The target is 2-amino-4-hydroxy-6-hydroxymethyldihydropteridine pyrophosphokinase from Dysgonomonas.

Target sequence: MNVYLQTVMNTFIISMGSNENRAANMSRCRYLLSKDYPEVVFSEMINTEPYGETYHSDFYNQLALINSEDSELIVAEKLKRIESEIGRRSEEKSQGIIKIDVDLLVVNGKIIKSEDFERPYISSLFDNLNKKG

Starting nanobody, numbered sequentially: QVQLVESGGGLVQVGGSLRLSCVVSGSDFSSAIAGWYRQAPGKRREMVADIFPDGSTDYAGSVKGRFTISRDNAKKTSYLQMNNVKPEDTGVYYCRLLDDSPYWGQGTQVTVSS

Predicted complex (target, then binder):
Amino acid sequence: MNVYLQTVMNTFIISMGSNENRAANMSRCRYLLSKDYPEVVFSEMINTEPYGETYHSDFYNQLALINSEDSELIVAEKLKRIESEIGRRSEEKSQGIIKIDVDLLVVNGKIIKSEDFERPYISSLFDNLNKKG
Amino acid sequence: QVQLVESGGGLVQVGGSLRLSCVVSGSDFSSAIAGWYRQAPGKRREMVADIFPDGSTDYAGSVKGRFTISRDNAKKTSYLQMNNVKPEDTGVYYCRLLDDSPYWGQGTQVTVSS
Repeated sequence: MNVYLQTVMNTFIISMGSNENRAANMSRCRYLLSKDYPEVVFSEMINTEPYGETYHSDFYNQLALINSEDSELIVAEKLKRIESEIGRRSEEKSQGIIKIDVDLLVVNGKIIKSEDFERPYISSLFDNLNKKG
Repeated sequence: QVQLVESGGGLVQVGGSLRLSCVVSGSDFSSAIAGWYRQAPGKRREMVADIFPDGSTDYAGSVKGRFTISRDNAKKTSYLQMNNVKPEDTGVYYCRLLDDSPYWGQGTQVTVSS
């Protein structure tokens, strides 16, 4: 009994958002994510009003579905690299500027960021993503 | 409906050249990123080359200097010129178009023989 090639595939749902240079930054995020994960599936992209008190500009929001042998930690590191490459800076968040926000939302069916999940647009994008998947 | 049709695959000797073409219909080709990906047996699909609407390019390190991607927006076609091919270039080559979503062709086999 020597089956050594057991592959554990994980399923990730990733949240993407931008309120500055939105079309360009979302497009670059899709590109960088698809380069790391070629079989990624994207939901439709929607325009949403800012949530909370910090932000004053509308967002584009979109979800992505990936399946990968990568661990949650590895995926999170790649998402941070994507944010860095697009040029997100921490001081801009306090100014209400999000060039790109790309985060893990769901891992293997388990919700990781419950406060983000309260946003009204999330269920619509999940439904759209499931119809594509 | 977006359709991508690859052509030009086949058998090529080590050190030889091959040119792949991808004709796109049903999209605004000129505004999308066009690309080529490949999958060898037992491996994941990997990026080979992408060309942006402005003509700028991105290449995998393993093909830089040997492969060239180009596009002809009038013909809605992307091309992959493969020069100095190596055995590790063997695989199924897929054209890809990326706008709001990725669209894929059915793939064309490239086999590098010694």

All structures and binding changes here are computed predictions, not measurements.

The first trial combines p.Ile33Asp, p.Asp58Trp, p.Leu98Phe and p.Ser101Thr in the nanobody. Ile33 (CDR1), Asp58 (CDR2) and Leu98 (CDR3) touch target Tyr31. Asp58 also hydrogen-bonds to it and forms a salt bridge with target Lys35, while Ser101 (CDR3) hydrogen-bonds to target Lys132. Predicted affinity turns out much lower, with no reliable bound structure. Placing a charge against the tyrosine ring and removing the salt bridge may both hurt.

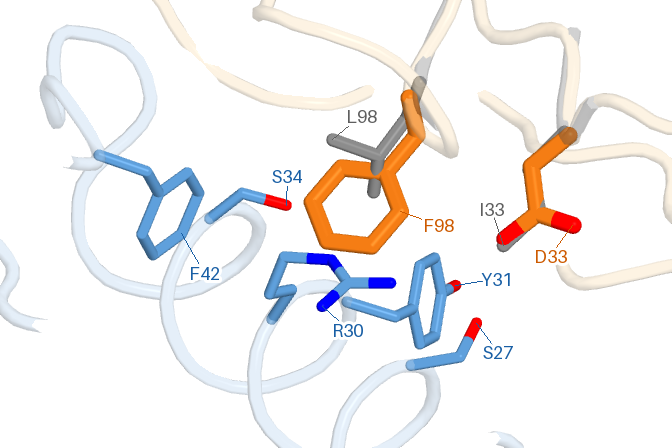
Substitutions p.Leu98Phe and p.Ile33Asp are overlaid on the earlier pose near target Tyr31, with old side chains gray, new ones orange and target residues blue. These views use one predicted model apiece and draw its polar contacts as dashes; only those that persist from model to model count as bonds in the text.

The second trial makes p.Phe52Met in CDR2 and p.Arg96Lys, p.Asp99Tyr and p.Ser101Pro in CDR3. Phe52 rests against target Tyr31, Arg96 and Ser101 hydrogen-bond to target Ser34 and Lys132 respectively, and Asp99 has a backbone hydrogen bond with target Arg30. The set is predicted to impair binding severely. No clear complex emerges, perhaps because proline constrains the loop or lysine cannot match arginine's reach.

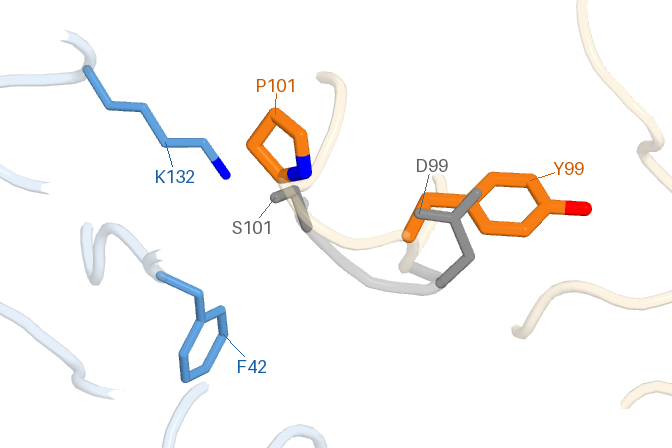
Substitutions p.Asp99Tyr and p.Ser101Pro are overlaid on the earlier pose with target Phe42 and Lys132.

Next, p.Asp50Phe and p.Asp58Thr replace the CDR2 aspartates that hydrogen-bond to target Tyr31. If they are introduced, the computed verdict is a large impairment. The new contacts are uncertain, but phenylalanine cannot keep that hydrogen bond and threonine has no charge for target Lys35.

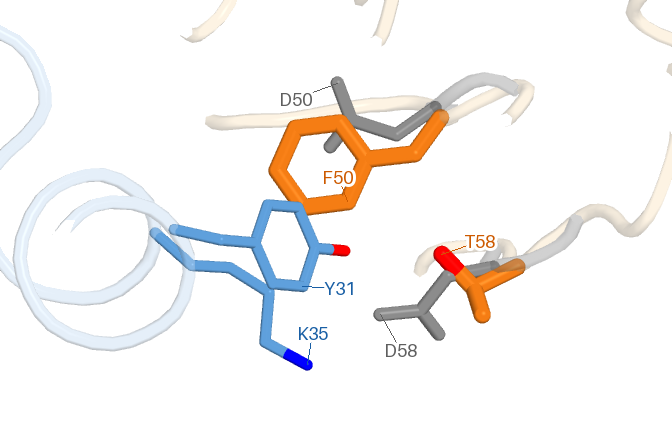
Substitutions p.Asp50Phe and p.Asp58Thr are overlaid on the earlier pose with target Tyr31 and Lys35.

The fourth trial joins p.Asp28Leu, p.Thr57Ile, p.Asp58Asn and p.Asp100Ser. Asp28 (CDR1) and Thr57 (CDR2) have no steady partners, whereas Asp58 pairs with target Lys35 and Asp100 (CDR3) with target Arg30. Modelled affinity turns out far lower. The nanobody cannot be placed reliably, possibly because those salt bridges are removed.

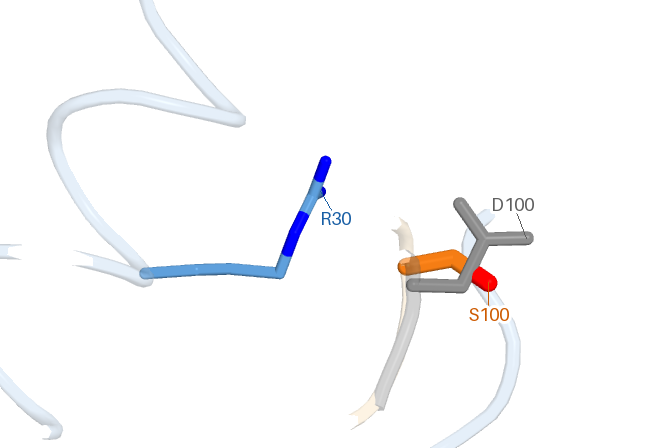
Substitution p.Asp100Ser is shown with target Arg30.

The fifth trial, p.Phe52Asp with p.Leu98Tyr, changes hydrophobic residues lying against target Tyr31. The pair probably impairs binding, the prediction suggests, though less drastically than the earlier sets. The pose is uncertain, and more polar groups may suit the ring poorly.

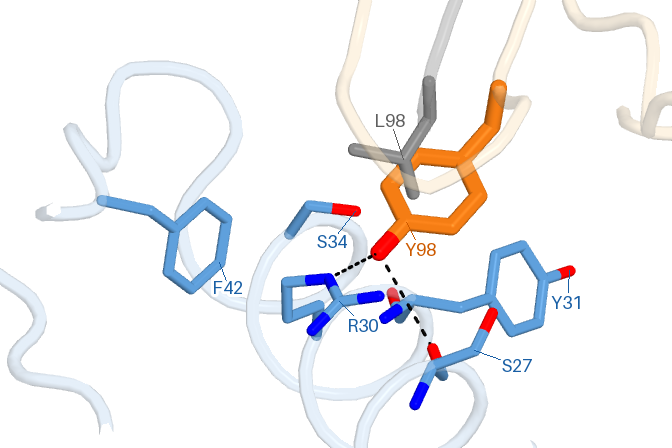
Substitution p.Leu98Tyr is shown with target Arg30, Tyr31 and Phe42.

In the sixth trial, p.Asp58Ala and p.Ser101Thr alter the partners of target Lys35 and Lys132. The computed verdict is a large impairment, without a dependable pose. Threonine keeps a hydroxyl, so the missing carboxylate is the likelier cause, though neither substitution is tested alone.

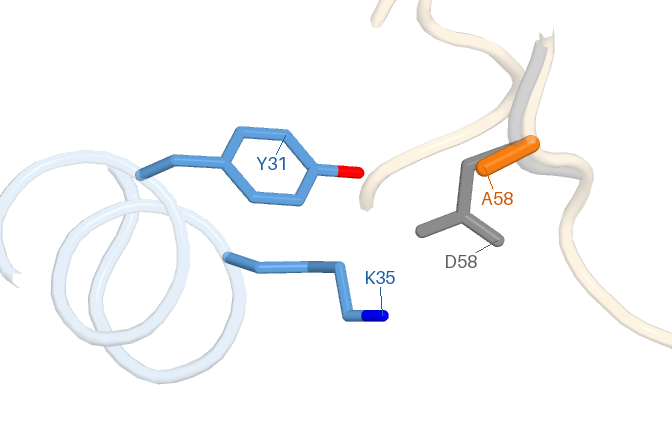
Substitution p.Asp58Ala is overlaid on the earlier pose with target Tyr31 and Lys35.

The seventh trial pairs p.Leu98Phe, at a contact with target Tyr31, and p.Asp99Gly, at the backbone bond with target Arg30. Predicted affinity turns out much lower, and no convincing complex forms. The larger ring may crowd the target helix while glycine loosens CDR3.

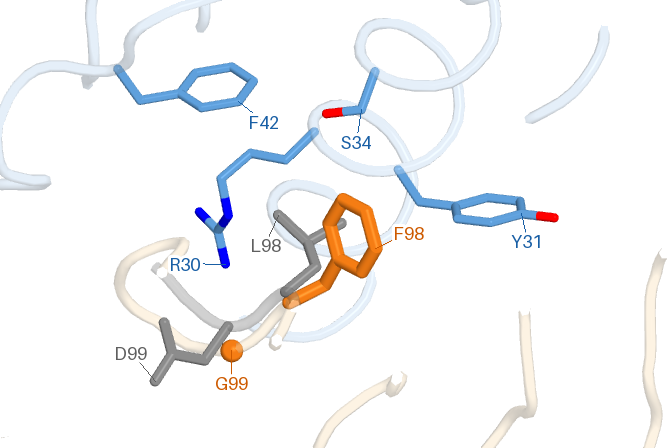
Substitutions p.Leu98Phe and p.Asp99Gly are shown with target Arg30 and Tyr31.

The eighth trial makes p.Phe52Gly, p.Asp58Asn, p.Asp100Phe and p.Ser101Phe, where the old residues meet target Tyr31, Lys35, Arg30 and Lys132 respectively. These are expected to impair binding greatly. The geometry is unresolved, plausibly because ring packing and charge pairing disappear together.

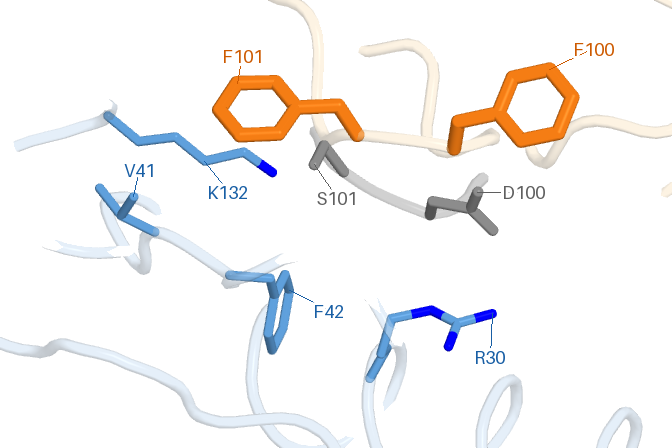
Substitutions p.Asp100Phe and p.Ser101Phe are overlaid on the earlier pose with target Arg30, Phe42 and Lys132.

In the ninth trial, p.Asp50Tyr and p.Arg96Glu replace hydrogen-bond partners of target Tyr31 and Ser34. With both introduced, the predicted verdict is severe impairment. No trustworthy pose shows why, though added bulk or reversed charge could be responsible.

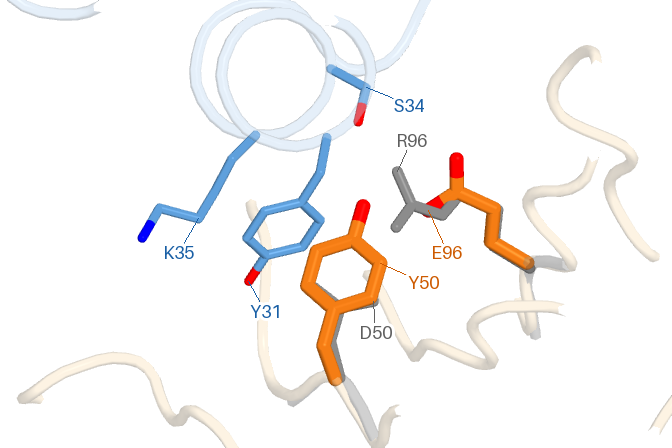
Substitutions p.Asp50Tyr and p.Arg96Glu are overlaid on the earlier pose with target Tyr31 and Ser34.

The tenth trial makes p.Asp99Asn and p.Pro102Ser in CDR3. Asp99 has the backbone bond with target Arg30, and Pro102 lies against target Phe42. Predicted affinity turns out higher, making this the running best. Both contacts survive, Leu98 now also reaches target Arg30 and Phe42, and framework Arg44 gains a salt bridge with target Glu69, while framework Met47 leaves target Lys35. Removing proline may let the loop settle differently, although the asparagine could contribute too.

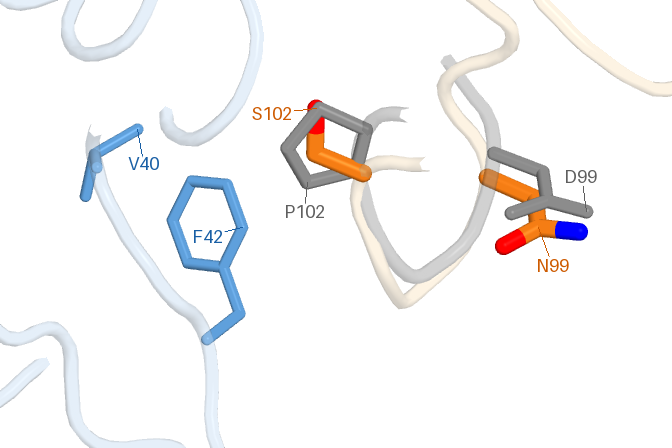
Substitutions p.Pro102Ser and p.Asp99Asn are shown with target Val40 and Phe42.

On this background, p.Phe52Lys and p.Leu98Ile change residues touching target Tyr31, with Leu98 also meeting Arg30 and Phe42. They are predicted to weaken binding sharply, leaving no credible pose. Lysine's charge may be unwelcome near the basic target helix, and isoleucine's branching may fit poorly.

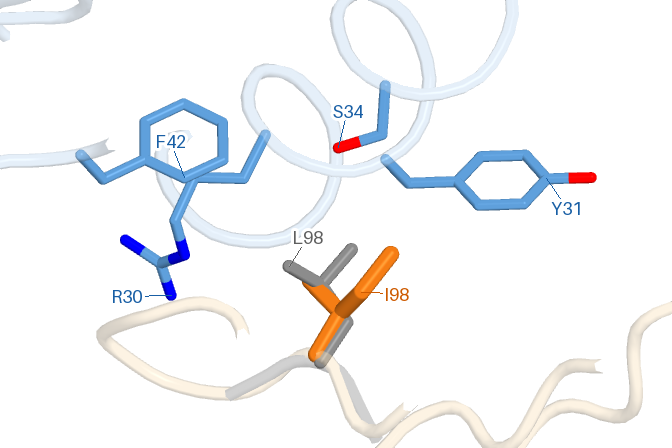
Substitution p.Leu98Ile is shown with target Arg30, Tyr31 and Phe42.

The twelfth trial makes p.Asp100Met and p.Ser101Asp. In the running best, Asp100 has only a backbone hydrogen bond with target Gln62, and Ser101 bonds to target Lys132. The computed verdict is improvement, and both substitutions are carried forward. Met100 keeps the backbone bond and touches target Met45. Asp101 forms a salt bridge with target Lys132, rests against target Phe42 and hydrogen-bonds to its backbone. Framework Trp104 gains contact with target Pro38, while Ser102 draws away from Phe42. Pairing the lysine with an acid plausibly helps, as may the methionine's packing.

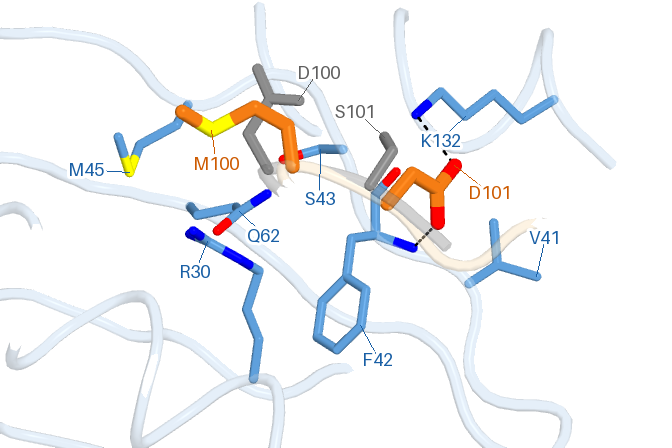
Substitutions p.Asp100Met and p.Ser101Asp are shown with target Phe42, Met45, Gln62 and Lys132.

The thirteenth trial combines p.Phe52Leu, p.Asp58Asn, p.Leu98Ile and p.Asp101Leu. Phe52 and Leu98 touch target Tyr31, and the aspartates pair with target Lys35 and Lys132. Modelled affinity turns out far below that of the running best. Placement is unreliable, perhaps because these lysines lose their acidic partners.

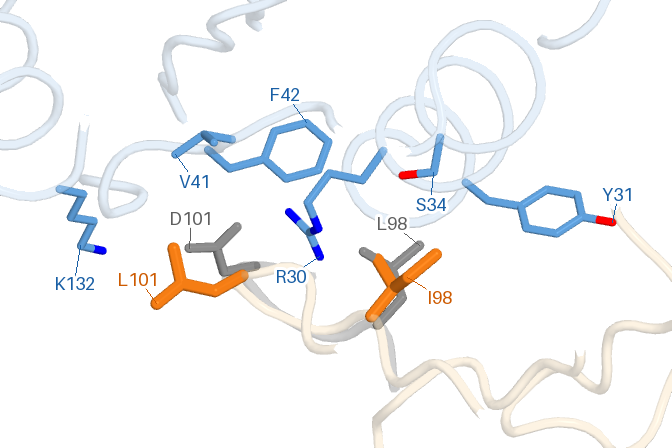
Substitutions p.Asp101Leu and p.Leu98Ile are shown with target Tyr31, Phe42 and Lys132.

The fourteenth trial makes p.Ala32Ser, p.Phe52Leu, p.Met100Val and p.Ser102Asn. Ala32 (CDR1) has no steady partner, Phe52 touches target Tyr31, Met100 meets target Met45 and Gln62, and Ser102 only grazes target Val40 and Phe42. The set is predicted to improve binding and becomes the running best. Asn102 hydrogen-bonds to the backbone of target Pro38 and Val40 and lies against Phe42. Leu52 retains Tyr31, Val100 keeps only the Gln62 bond, and Ser32 remains without a partner. Asp50 and Asp58 lose their hydrogen bonds to target Tyr31, and Trp104 leaves Pro38. The asparagine's amide may outweigh these losses by reaching exposed backbone, but its effect is not isolated.

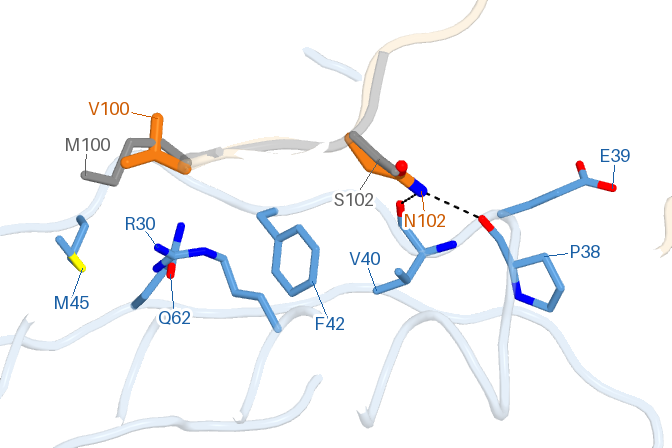
Substitutions p.Met100Val and p.Ser102Asn are shown with target Pro38, Val40, Phe42 and Gln62.

Next, p.Ile33Phe, p.Asp50Asn, p.Leu52Val and p.Leu98Phe all change residues touching target Tyr31. If they are introduced, the predicted verdict is a large impairment. Each still touches the tyrosine, but Phe98 trades target Arg30 and Phe42 for Ser34, and Asn99 and Val100 lose their backbone bonds. Arg96 shifts to the backbone of Ser34, while Met47 regains target Lys35 and Asp58 its bond to Tyr31. The bulkier rings may push CDR3 out of position.

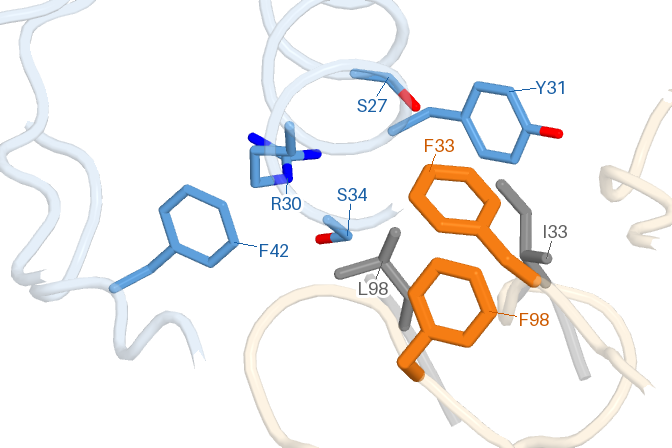
Substitutions p.Leu98Phe and p.Ile33Phe are shown with target Arg30, Tyr31, Ser34 and Phe42.

The sixteenth trial makes p.Arg96Phe and p.Leu98Val. Arg96 bonds to target Ser34, and Leu98 spans target Arg30, Tyr31 and Phe42. Predicted affinity turns out much lower, with no well-defined complex. Phenylalanine's side chain cannot donate that bond, and valine may be too short.

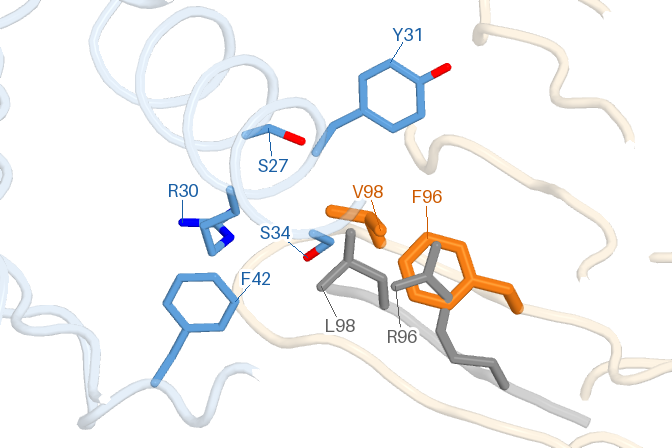
Substitutions p.Leu98Val and p.Arg96Phe are shown with target Tyr31, Ser34 and Phe42.

The overall best comes from the fourteenth trial and carries p.Ala32Ser, p.Phe52Leu, p.Asp99Asn, p.Asp100Val, p.Ser101Asp and p.Pro102Asn. Its predicted binding is far better than at the start, with moderate confidence in the modelled interface.

Final sequence: QVQLVESGGGLVQVGGSLRLSCVVSGSDFSSSIAGWYRQAPGKRREMVADILPDGSTDYAGSVKGRFTISRDNAKKTSYLQMNNVKPEDTGVYYCRLLNVDNYWGQGTQVTVSS

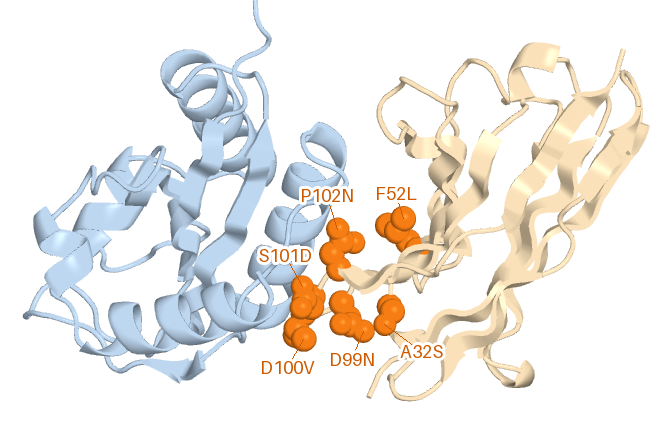
The final complex shows the target in pale blue and the nanobody in pale orange, with substituted side chains as orange spheres.

Against this target, the predictions favor surrounding target Tyr31 with the nanobody's aliphatic Ile33, Leu52 and Leu98, alongside Asp50. They favor acids at binder positions 58 and 101 for target Lys35 and Lys132, and arginines at 96 and 44 for target Ser34 and Glu69. In CDR3, they favor asparagine at 102 to bond with the target loop's backbone, while positions 99 and 100 accept some variety as they keep their backbone bonds. They disfavor replacing Leu98, even with similar residues, removing the charge at 58, or changing Ile33, Asp50 or Arg96, although each of these warnings rests on substitutions made in combination.